# Engineering an antibody Fv against a MerR family regulator

The target was a MerR family transcriptional regulator from Actinomycetota.

Target sequence: MSSRRLGGTLEHQPQHLARPSSDQAVYGISVAAELLNVAPQTLRVYEARGLVEPSRTSGGTRRYSDDDLDRVRRIGELLAAGLNLAGVKLVLEMELETRRLRAELEEAHARLERERSSSTRSS

Starting Fv: VH: QVQLVQSGAEVKKPGASVKVSCKASGYTFTFFLMNWMRQAPGQGLEWMGWIITSTGIATYADKFQGRVTFTLDTSISTAYMELSRLRSDDTAVYYCARSSVANIQLPFDKWGQGTLVTVSS VL: DVVMTQSPLSLPVTLGQPASISCRSSQSLLALDGNYFLHWYLQKPGQSPQLLIYLASNRAWGVPDRFSGSGSGTDFTLKISRVEAEDVGVYYCMQNIQPPITFGQGTKLEIK

Here is the predicted structure of the unmutated complex.
């Protein structure tokens, strides 16, 4: 009987690879649906409605990122709060714009603080 | 192993309140809504409402609006249902059950064991 | 509110024979995505309800293939091809196309 185990030593090395970034598309539709506890058709409907936009491989196969999974969960939260799909789309767009504006405001504040510090030193 | 474990049976007098706990394990608590149902002895199932576990926003069935409150302690993956101004017709088994937050129209796939609340004078 | 009406409410069946349970909704359960948001549960004596069928016709994990669901619009049917002793209990249909979520009255299946 062979006592050599293929994975005994080598399997530990692949476990040390860096995790994909949250925006990296790694999941196929079946795996994404399992992780979300939904049918794959739910994901197709949300894509058809423009609520989630997964990447595609060169062969046209959908790939979902962790950010895509979080977005699908957010869609469900908004539906549970009483919105229809049109309302969900609007809120998601507003949330994106709010995040963008907050980042711009923080950068503007940081720039003003640097300018005030520079002006104070020259005096 | 996904589990929903509810607090033990309670005996209450009319006018009192009862608070039932539902502790989740084996899954990410905020990925599922928590629903509450009840079943009077020998009767059918009745939905009381749900709570969005990531936000704490609750939806109550009209029949229970004003008497029921859903709360959460996400640090211990636990949902609570409190029913006030108890009446004898509130005697029932109370169930928690989860449903995927990603699609609220999917079924309740895991239920707690139920909590008998008896309201008697 | 969407009213769910089951028939029969009591269903005595001989072991090994087929059983059929009807569920009717007061309005269509068809969503824009083409799914029917109608689900079936079994509550065995002394137990919590357990999911049997979701989205009208899909068997839940671990459910024997003698259980099948069908229907459309407002009329739905649960069938058991050959009833076994473990199938005893109360069967509920449930809709969640819109809150409040509502259940049928239940069908008590018994072995005669």
């Amino acid at each position: 009987m062979s006592s050599r185990r293929l994975g005994g030593t080598l399997e530990h090395q692949p476990q040390h690879l860096a995790r994909p970034s949250s925006d990296q598309a790694v999941y196929g539709i079946s795996v994404a649906a399992e992780l979300l506890n939904v049918a794959p058709q739910t994901l197709r409907v949300y894509e058809a409605r423009g609520l989630v936009e997964p990447s595609r491989t060169s062969g046209g196969t959908r790939r979902y990122s962790d950010d895509d999974l979080d977005r699908v969960r957010r869609i469900g939260e908004l539906l549970a709060a009483g919105l229809n799909l049109a309302g969900v789309k609007l809120v998601l767009e507003m949330e994106l714009e709010t995040r963008r504006l907050r980042a711009e405001l923080e950068e503007a504040h940081a720039r003003l603080e640097r300018e005030r510090s520079s002006s104070t030193r020259s005096s | 192993q996904v589990q929903l474990v509810q607090s033990g049976a309670e005996v209450k007098k009319p006018g009192a309140s009862v608070k039932v706990s539902c502790k989740a394990s084996g899954y990410t608590f905020t990925f599922f809504l928590m629903n509450w149902m009840r079943q009077a002895p020998g009767q059918g199932l009745e939905w009381m409402g749900w709570i969005i576990t990531s936000t704490g926003i609750a939806t109550y069935a009209d029949k229970f609006q004003g008497r029921v409150t859903f709360t959460l302690d996400t640090s211990i993956s636990t949902a609570y249902m409190e029913l006030s101004r108890l009446r004898s017709d509130d005697t029932a088994v109370y169930y928690c059950a989860r449903s995927s937050v990603a699609n609220i129209q999917l079924p309740f796939d895991k239920w707690g064991q139920g909590t008998l609340v008896t309201v008697s004078s | 509110d969407v009213v769910m009406t089951q028939s029969p409410l009591s269903l005595p069946v001989t072991l090994g024979q087929p059983a059929s349970i009807s569920c009717r909704s007061s309005q269509s359960l068809l969503a824009l995505d083409g799914n029917y948001f109608l689900h079936w549960y079994l509550q065995k004596p002394g137990q919590s309800p357990q999911l049997l069928i979701y989205l009208a016709s899909n068997r839940a994990w671990g459910v024997p293939d003698r259980f099948s669901g069908s229907g459309s619009g407002t009329d739905f049917t649960l069938k058991i091809s050959r009833v076994e002793a473990e199938d005893v209990g109360v069967y509920y249909c449930m809709q969640n196309i819109q809150p409040p979520i509502t259940f049928g009255q239940g069908t008590k299946l018994e072995i005669k």

All structures and binding effects described here were computed, not measured.

## CDR-H1 and CDR-L1

The first mutant, H:F31H, left predicted affinity about the same. (H: and L: mark the heavy and light chains, each numbered sequentially; target residues have no prefix.) In CDR-H1, phenylalanine and histidine both lay against R73 on a target helix, suggesting that either flat ring suited the arginine. The starting Fv remained the template, the best design so far and the basis for the next mutant.

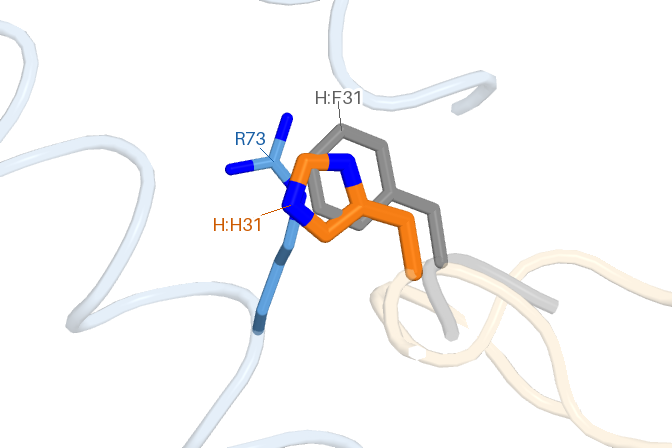
H:F31H beside R73, with the old side chain in gray, the new one in orange and the target in blue. Throughout, dashed lines are the polar contacts of just the one model drawn; some don't hold up in repeat predictions, and the text doesn't count them.

Next door, H:F32Y was expected neither to help nor to hurt, and was set aside. Phenylalanine had rested against the target loop residue N37, which tyrosine only grazed. The Fv shifted, gaining a hydrogen bond from H:T59 to the A80 backbone but losing one from H:S100 to the N37 backbone, along with the contact between L:D33 and V45. These changes may have offset one another.

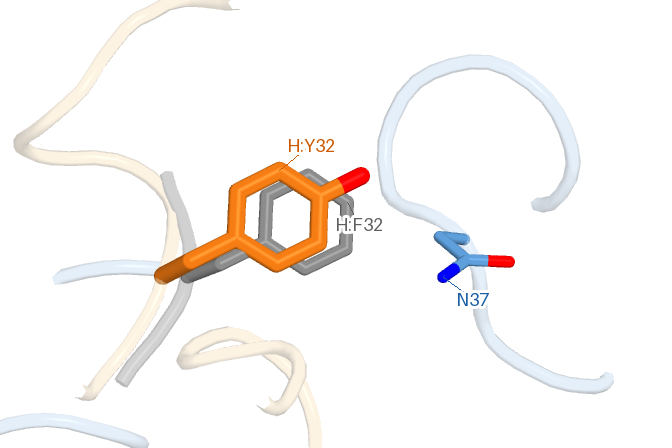
H:F32Y beside target residue N37.

In CDR-L1, L:L32N gave a much lower predicted affinity and was dropped. The leucine had only brushed R49, and the mutant could not be placed reliably on the target, so the contacts did not explain so large a loss.

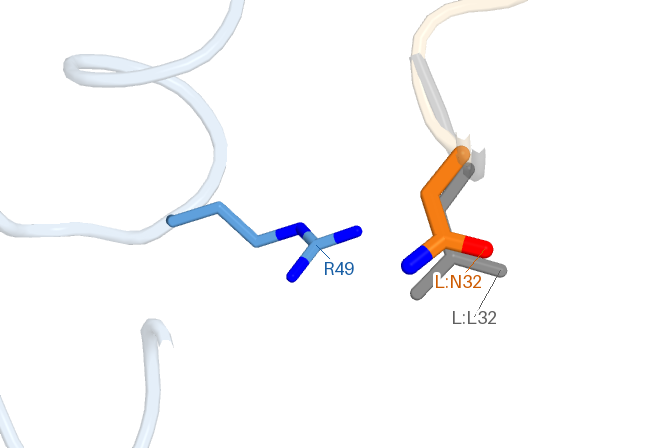
L:L32N near R49, overlaid on the template's pose.

The double mutant H:F31M/L:D33S was also expected to hurt badly, leaving the template unchanged. It removed the ring lying against R73 and shortened the side chain touching V45. No dependable complex emerged, and the effects of the two mutations could not be separated.

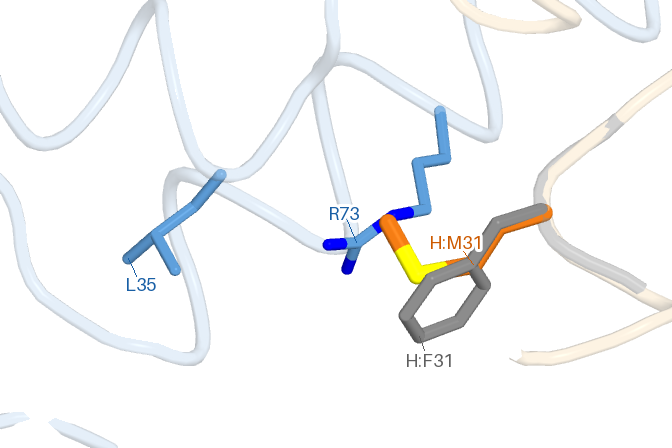
H:F31M with target residues L35 and R73, overlaid on the template's pose.

## CDR-H3, CDR-H2 and CDR-H1

Predicted affinity was lower for H:S100Q, in CDR-H3, so serine was retained. It had nestled against N37 and formed hydrogen bonds to the backbone of L36 and N37. Glutamine can also form such bonds, but may have been too long for this close approach; the mutant's binding mode was uncertain.

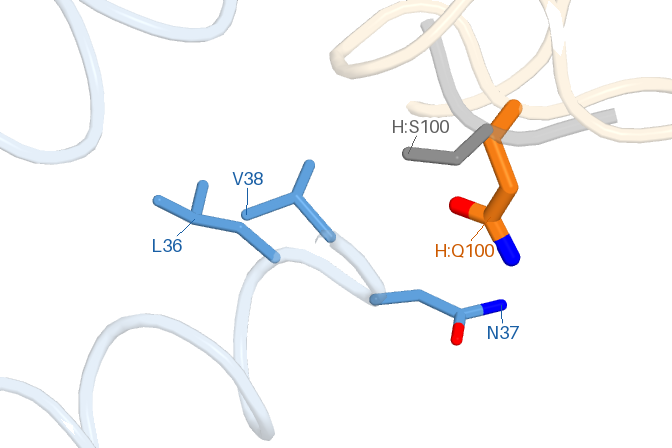
H:S100Q beside target residues L36, N37 and V38.

The CDR-H2 mutation H:I52M lowered predicted affinity sharply and was not kept. Isoleucine had fitted against E77, A80 and A81 on a target helix, whereas the mutant had no well-defined position. A compact, branched side chain plausibly covered these small alanines better than flexible methionine could.

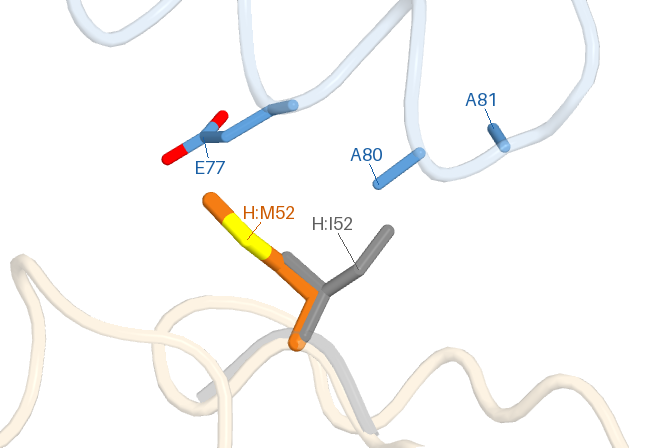
H:I52M with E77, A80 and A81, overlaid on the template's pose.

Back in CDR-H3, H:L106Y was expected to help, and this mutant became the template. Leucine had contacted V38, while tyrosine reached both V38 and A39. Broader coverage of this nonpolar stretch of target loop was a possible reason for the gain.

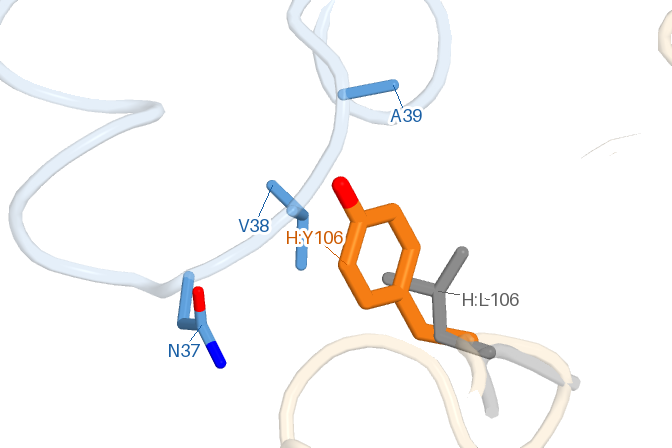
H:L106Y beside N37, V38 and A39.

Repeated on the new template, H:F31H again made little difference to predicted affinity and was not adopted. As before, histidine simply took over phenylalanine's contact with R73.

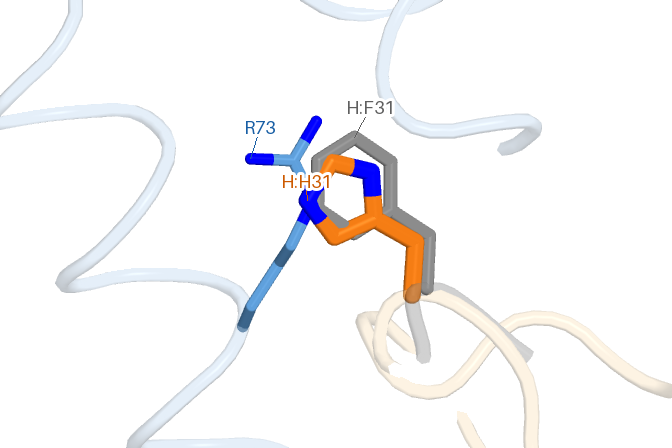
H:F31H beside target residue R73.

With H:F31Y/H:Y106M, predicted affinity was far lower, and the template stood. One mutation added a hydroxyl to the ring at R73; the other replaced the ring over V38 and A39 with a flexible chain. The modelled complex was too uncertain to show which contact had suffered.

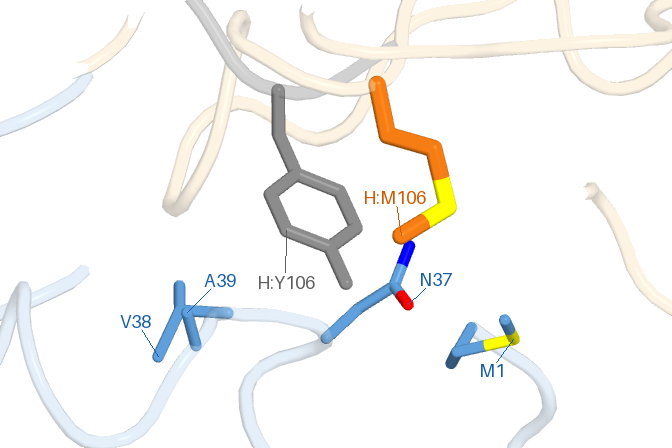
H:Y106M with N37, V38 and A39.

At the same positions, H:F31H/H:Y106S gave a higher predicted affinity, and both mutations were carried forward. Histidine now formed a hydrogen bond to R73 while still lying against it, and H:A102 also gained contact with that arginine. Serine only skimmed N37 and V38, so covering the loop was evidently dispensable. Because H:F31H alone had been neutral on this template, the gain appeared to need H:Y106S, by itself or together with the histidine. A smaller residue may have let CDR-H3 settle closer to R73.

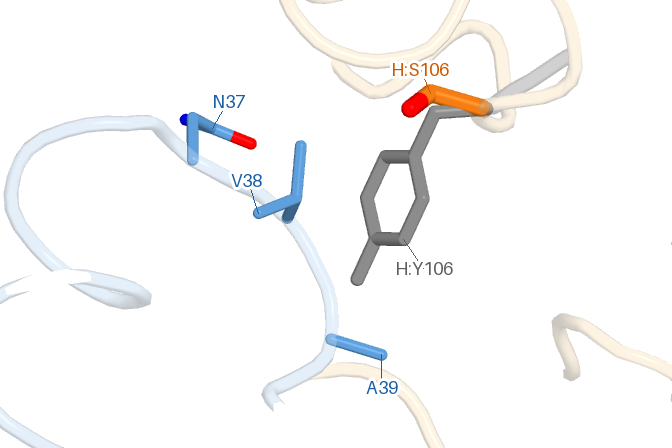
H:Y106S beside N37, V38 and A39.

## The N37 loop and the V45 helix

H:F32Y/L:D33F was expected to help and became the next template. Tyrosine kept the contact with N37 and added a hydrogen bond to it. In CDR-L1, aspartate had touched only V45, whereas phenylalanine spanned Q41, V45 and A48, on successive turns of a helix. An aromatic ring probably suited that largely nonpolar face better than a carboxylate. H:F32Y had been neutral earlier, but on another template and without this hydrogen bond, so neither mutation could take sole credit.

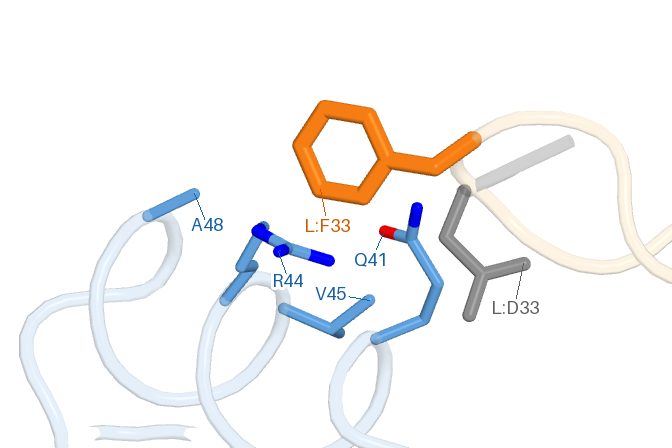
L:D33F with Q41, R44, V45 and A48.

## CDR-H3 and its neighboring loops

Predicted affinity fell steeply with H:V101F, which was discarded. Valine had sat against R73 and E77, one helical turn apart. The mutant could not be positioned with confidence, perhaps because that space was too small for a phenyl ring.

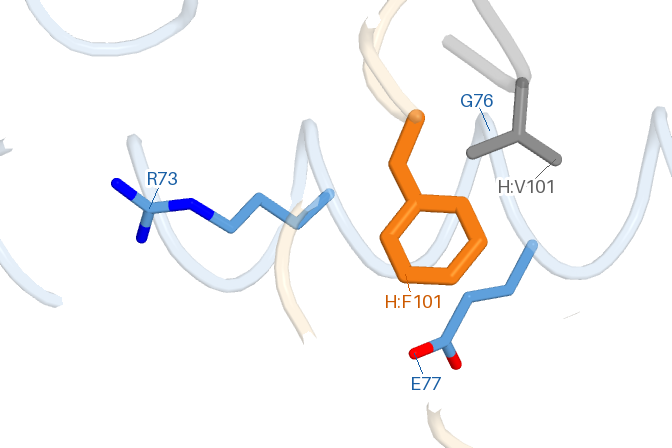
H:V101F beside R73, G76 and E77.

H:A102D/L:L55R was expected to hurt greatly and was likewise rejected. Alanine had been tucked against L36 and R73, its backbone hydrogen-bonded to Y46, while the CDR-L2 leucine made only glancing contact with A39. The mutant yielded no trustworthy binding mode. Burying a carboxylate beside the target's L36 could have been costly despite the nearby R73, but the new light-chain arginine could also have been responsible.

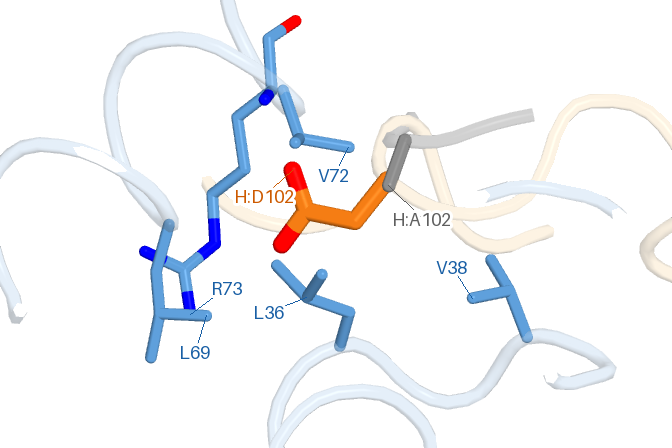
H:A102D among target residues L36, V38, L69, V72 and R73, overlaid on the template's pose.

For H:S106V/L:L55K, predicted affinity was again much lower, and neither mutation was kept. Both original residues had only lightly touched the target loop from N37 to A39, and the mutant's placement was unresolved, so contacts offered little explanation. Both mutants with a positive charge replacing L:L55 had fared poorly, although each carried a second mutation.

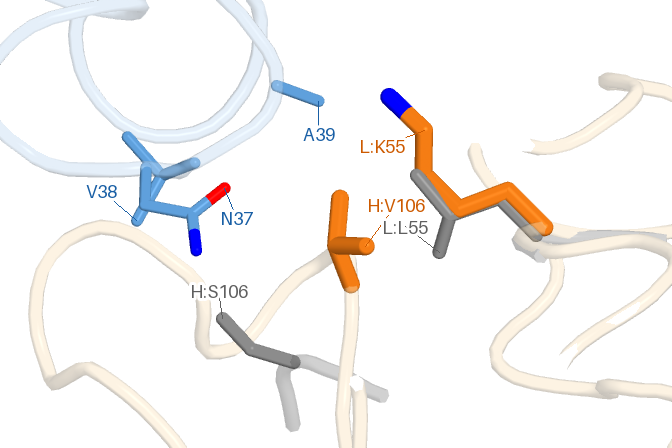
H:S106V/L:L55K near N37, V38 and A39, overlaid on the template's pose.

## The A80 and V45 patches

H:L33A/L:F33N was expected to hurt severely and did not replace the template. In CDR-H1, leucine had rested on A80, but alanine made no consistent target contact. H:W50 also lost its hydrogen bond to the A80 backbone, and H:I52 its contact with A81. On the light chain, asparagine still met Q41 and V45 but no longer reached A48. Both mutations removed nonpolar surface, and either or both could have caused the loss.

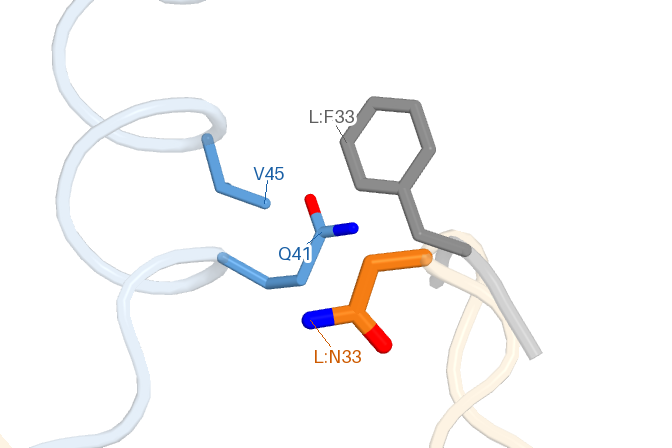
L:F33N beside Q41 and V45, with the template overlaid on the mutant's pose.

## The whole interface

The best design carried H:F31H/H:F32Y/H:L106S/L:D33F. Its predicted affinity was far higher than that of the starting Fv, and its interface was modelled with confidence.

Final Fv: VH: QVQLVQSGAEVKKPGASVKVSCKASGYTFTHYLMNWMRQAPGQGLEWMGWIITSTGIATYADKFQGRVTFTLDTSISTAYMELSRLRSDDTAVYYCARSSVANIQSPFDKWGQGTLVTVSS VL: DVVMTQSPLSLPVTLGQPASISCRSSQSLLALFGNYFLHWYLQKPGQSPQLLIYLASNRAWGVPDRFSGSGSGTDFTLKISRVEAEDVGVYYCMQNIQPPITFGQGTKLEIK

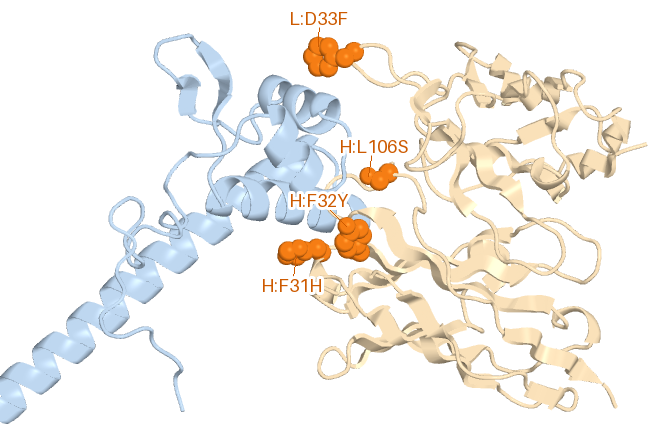
The final complex, with the target in pale blue, the Fv in pale orange and the side chains that differ from the start as orange spheres.

The predictions favored nonpolar cover of the target helix around A80, supplied by H:L33, H:W50, the branched H:I52 and H:I104, with hydrogen bonds from H:W50, H:S54 and H:T59. In CDR-H3 they favored compact side chains: H:S100 against the target backbone, and H:V101 and H:A102 beside R73, while H:N103 hydrogen-bonded to T42. Rings suited the surrounding sites, with H:H31 at R73 when paired with a small H:S106, and H:Y32 bonding to N37 when paired with L:F33 along the V45 helix.

They disfavored added bulk at H:S100 or H:V101, methionine at H:I52 and asparagine at L:L32. On the weaker evidence of double mutants, they also argued against introducing charge at H:A102 or L:L55, and against stripping nonpolar surface from H:L33 and L:F33.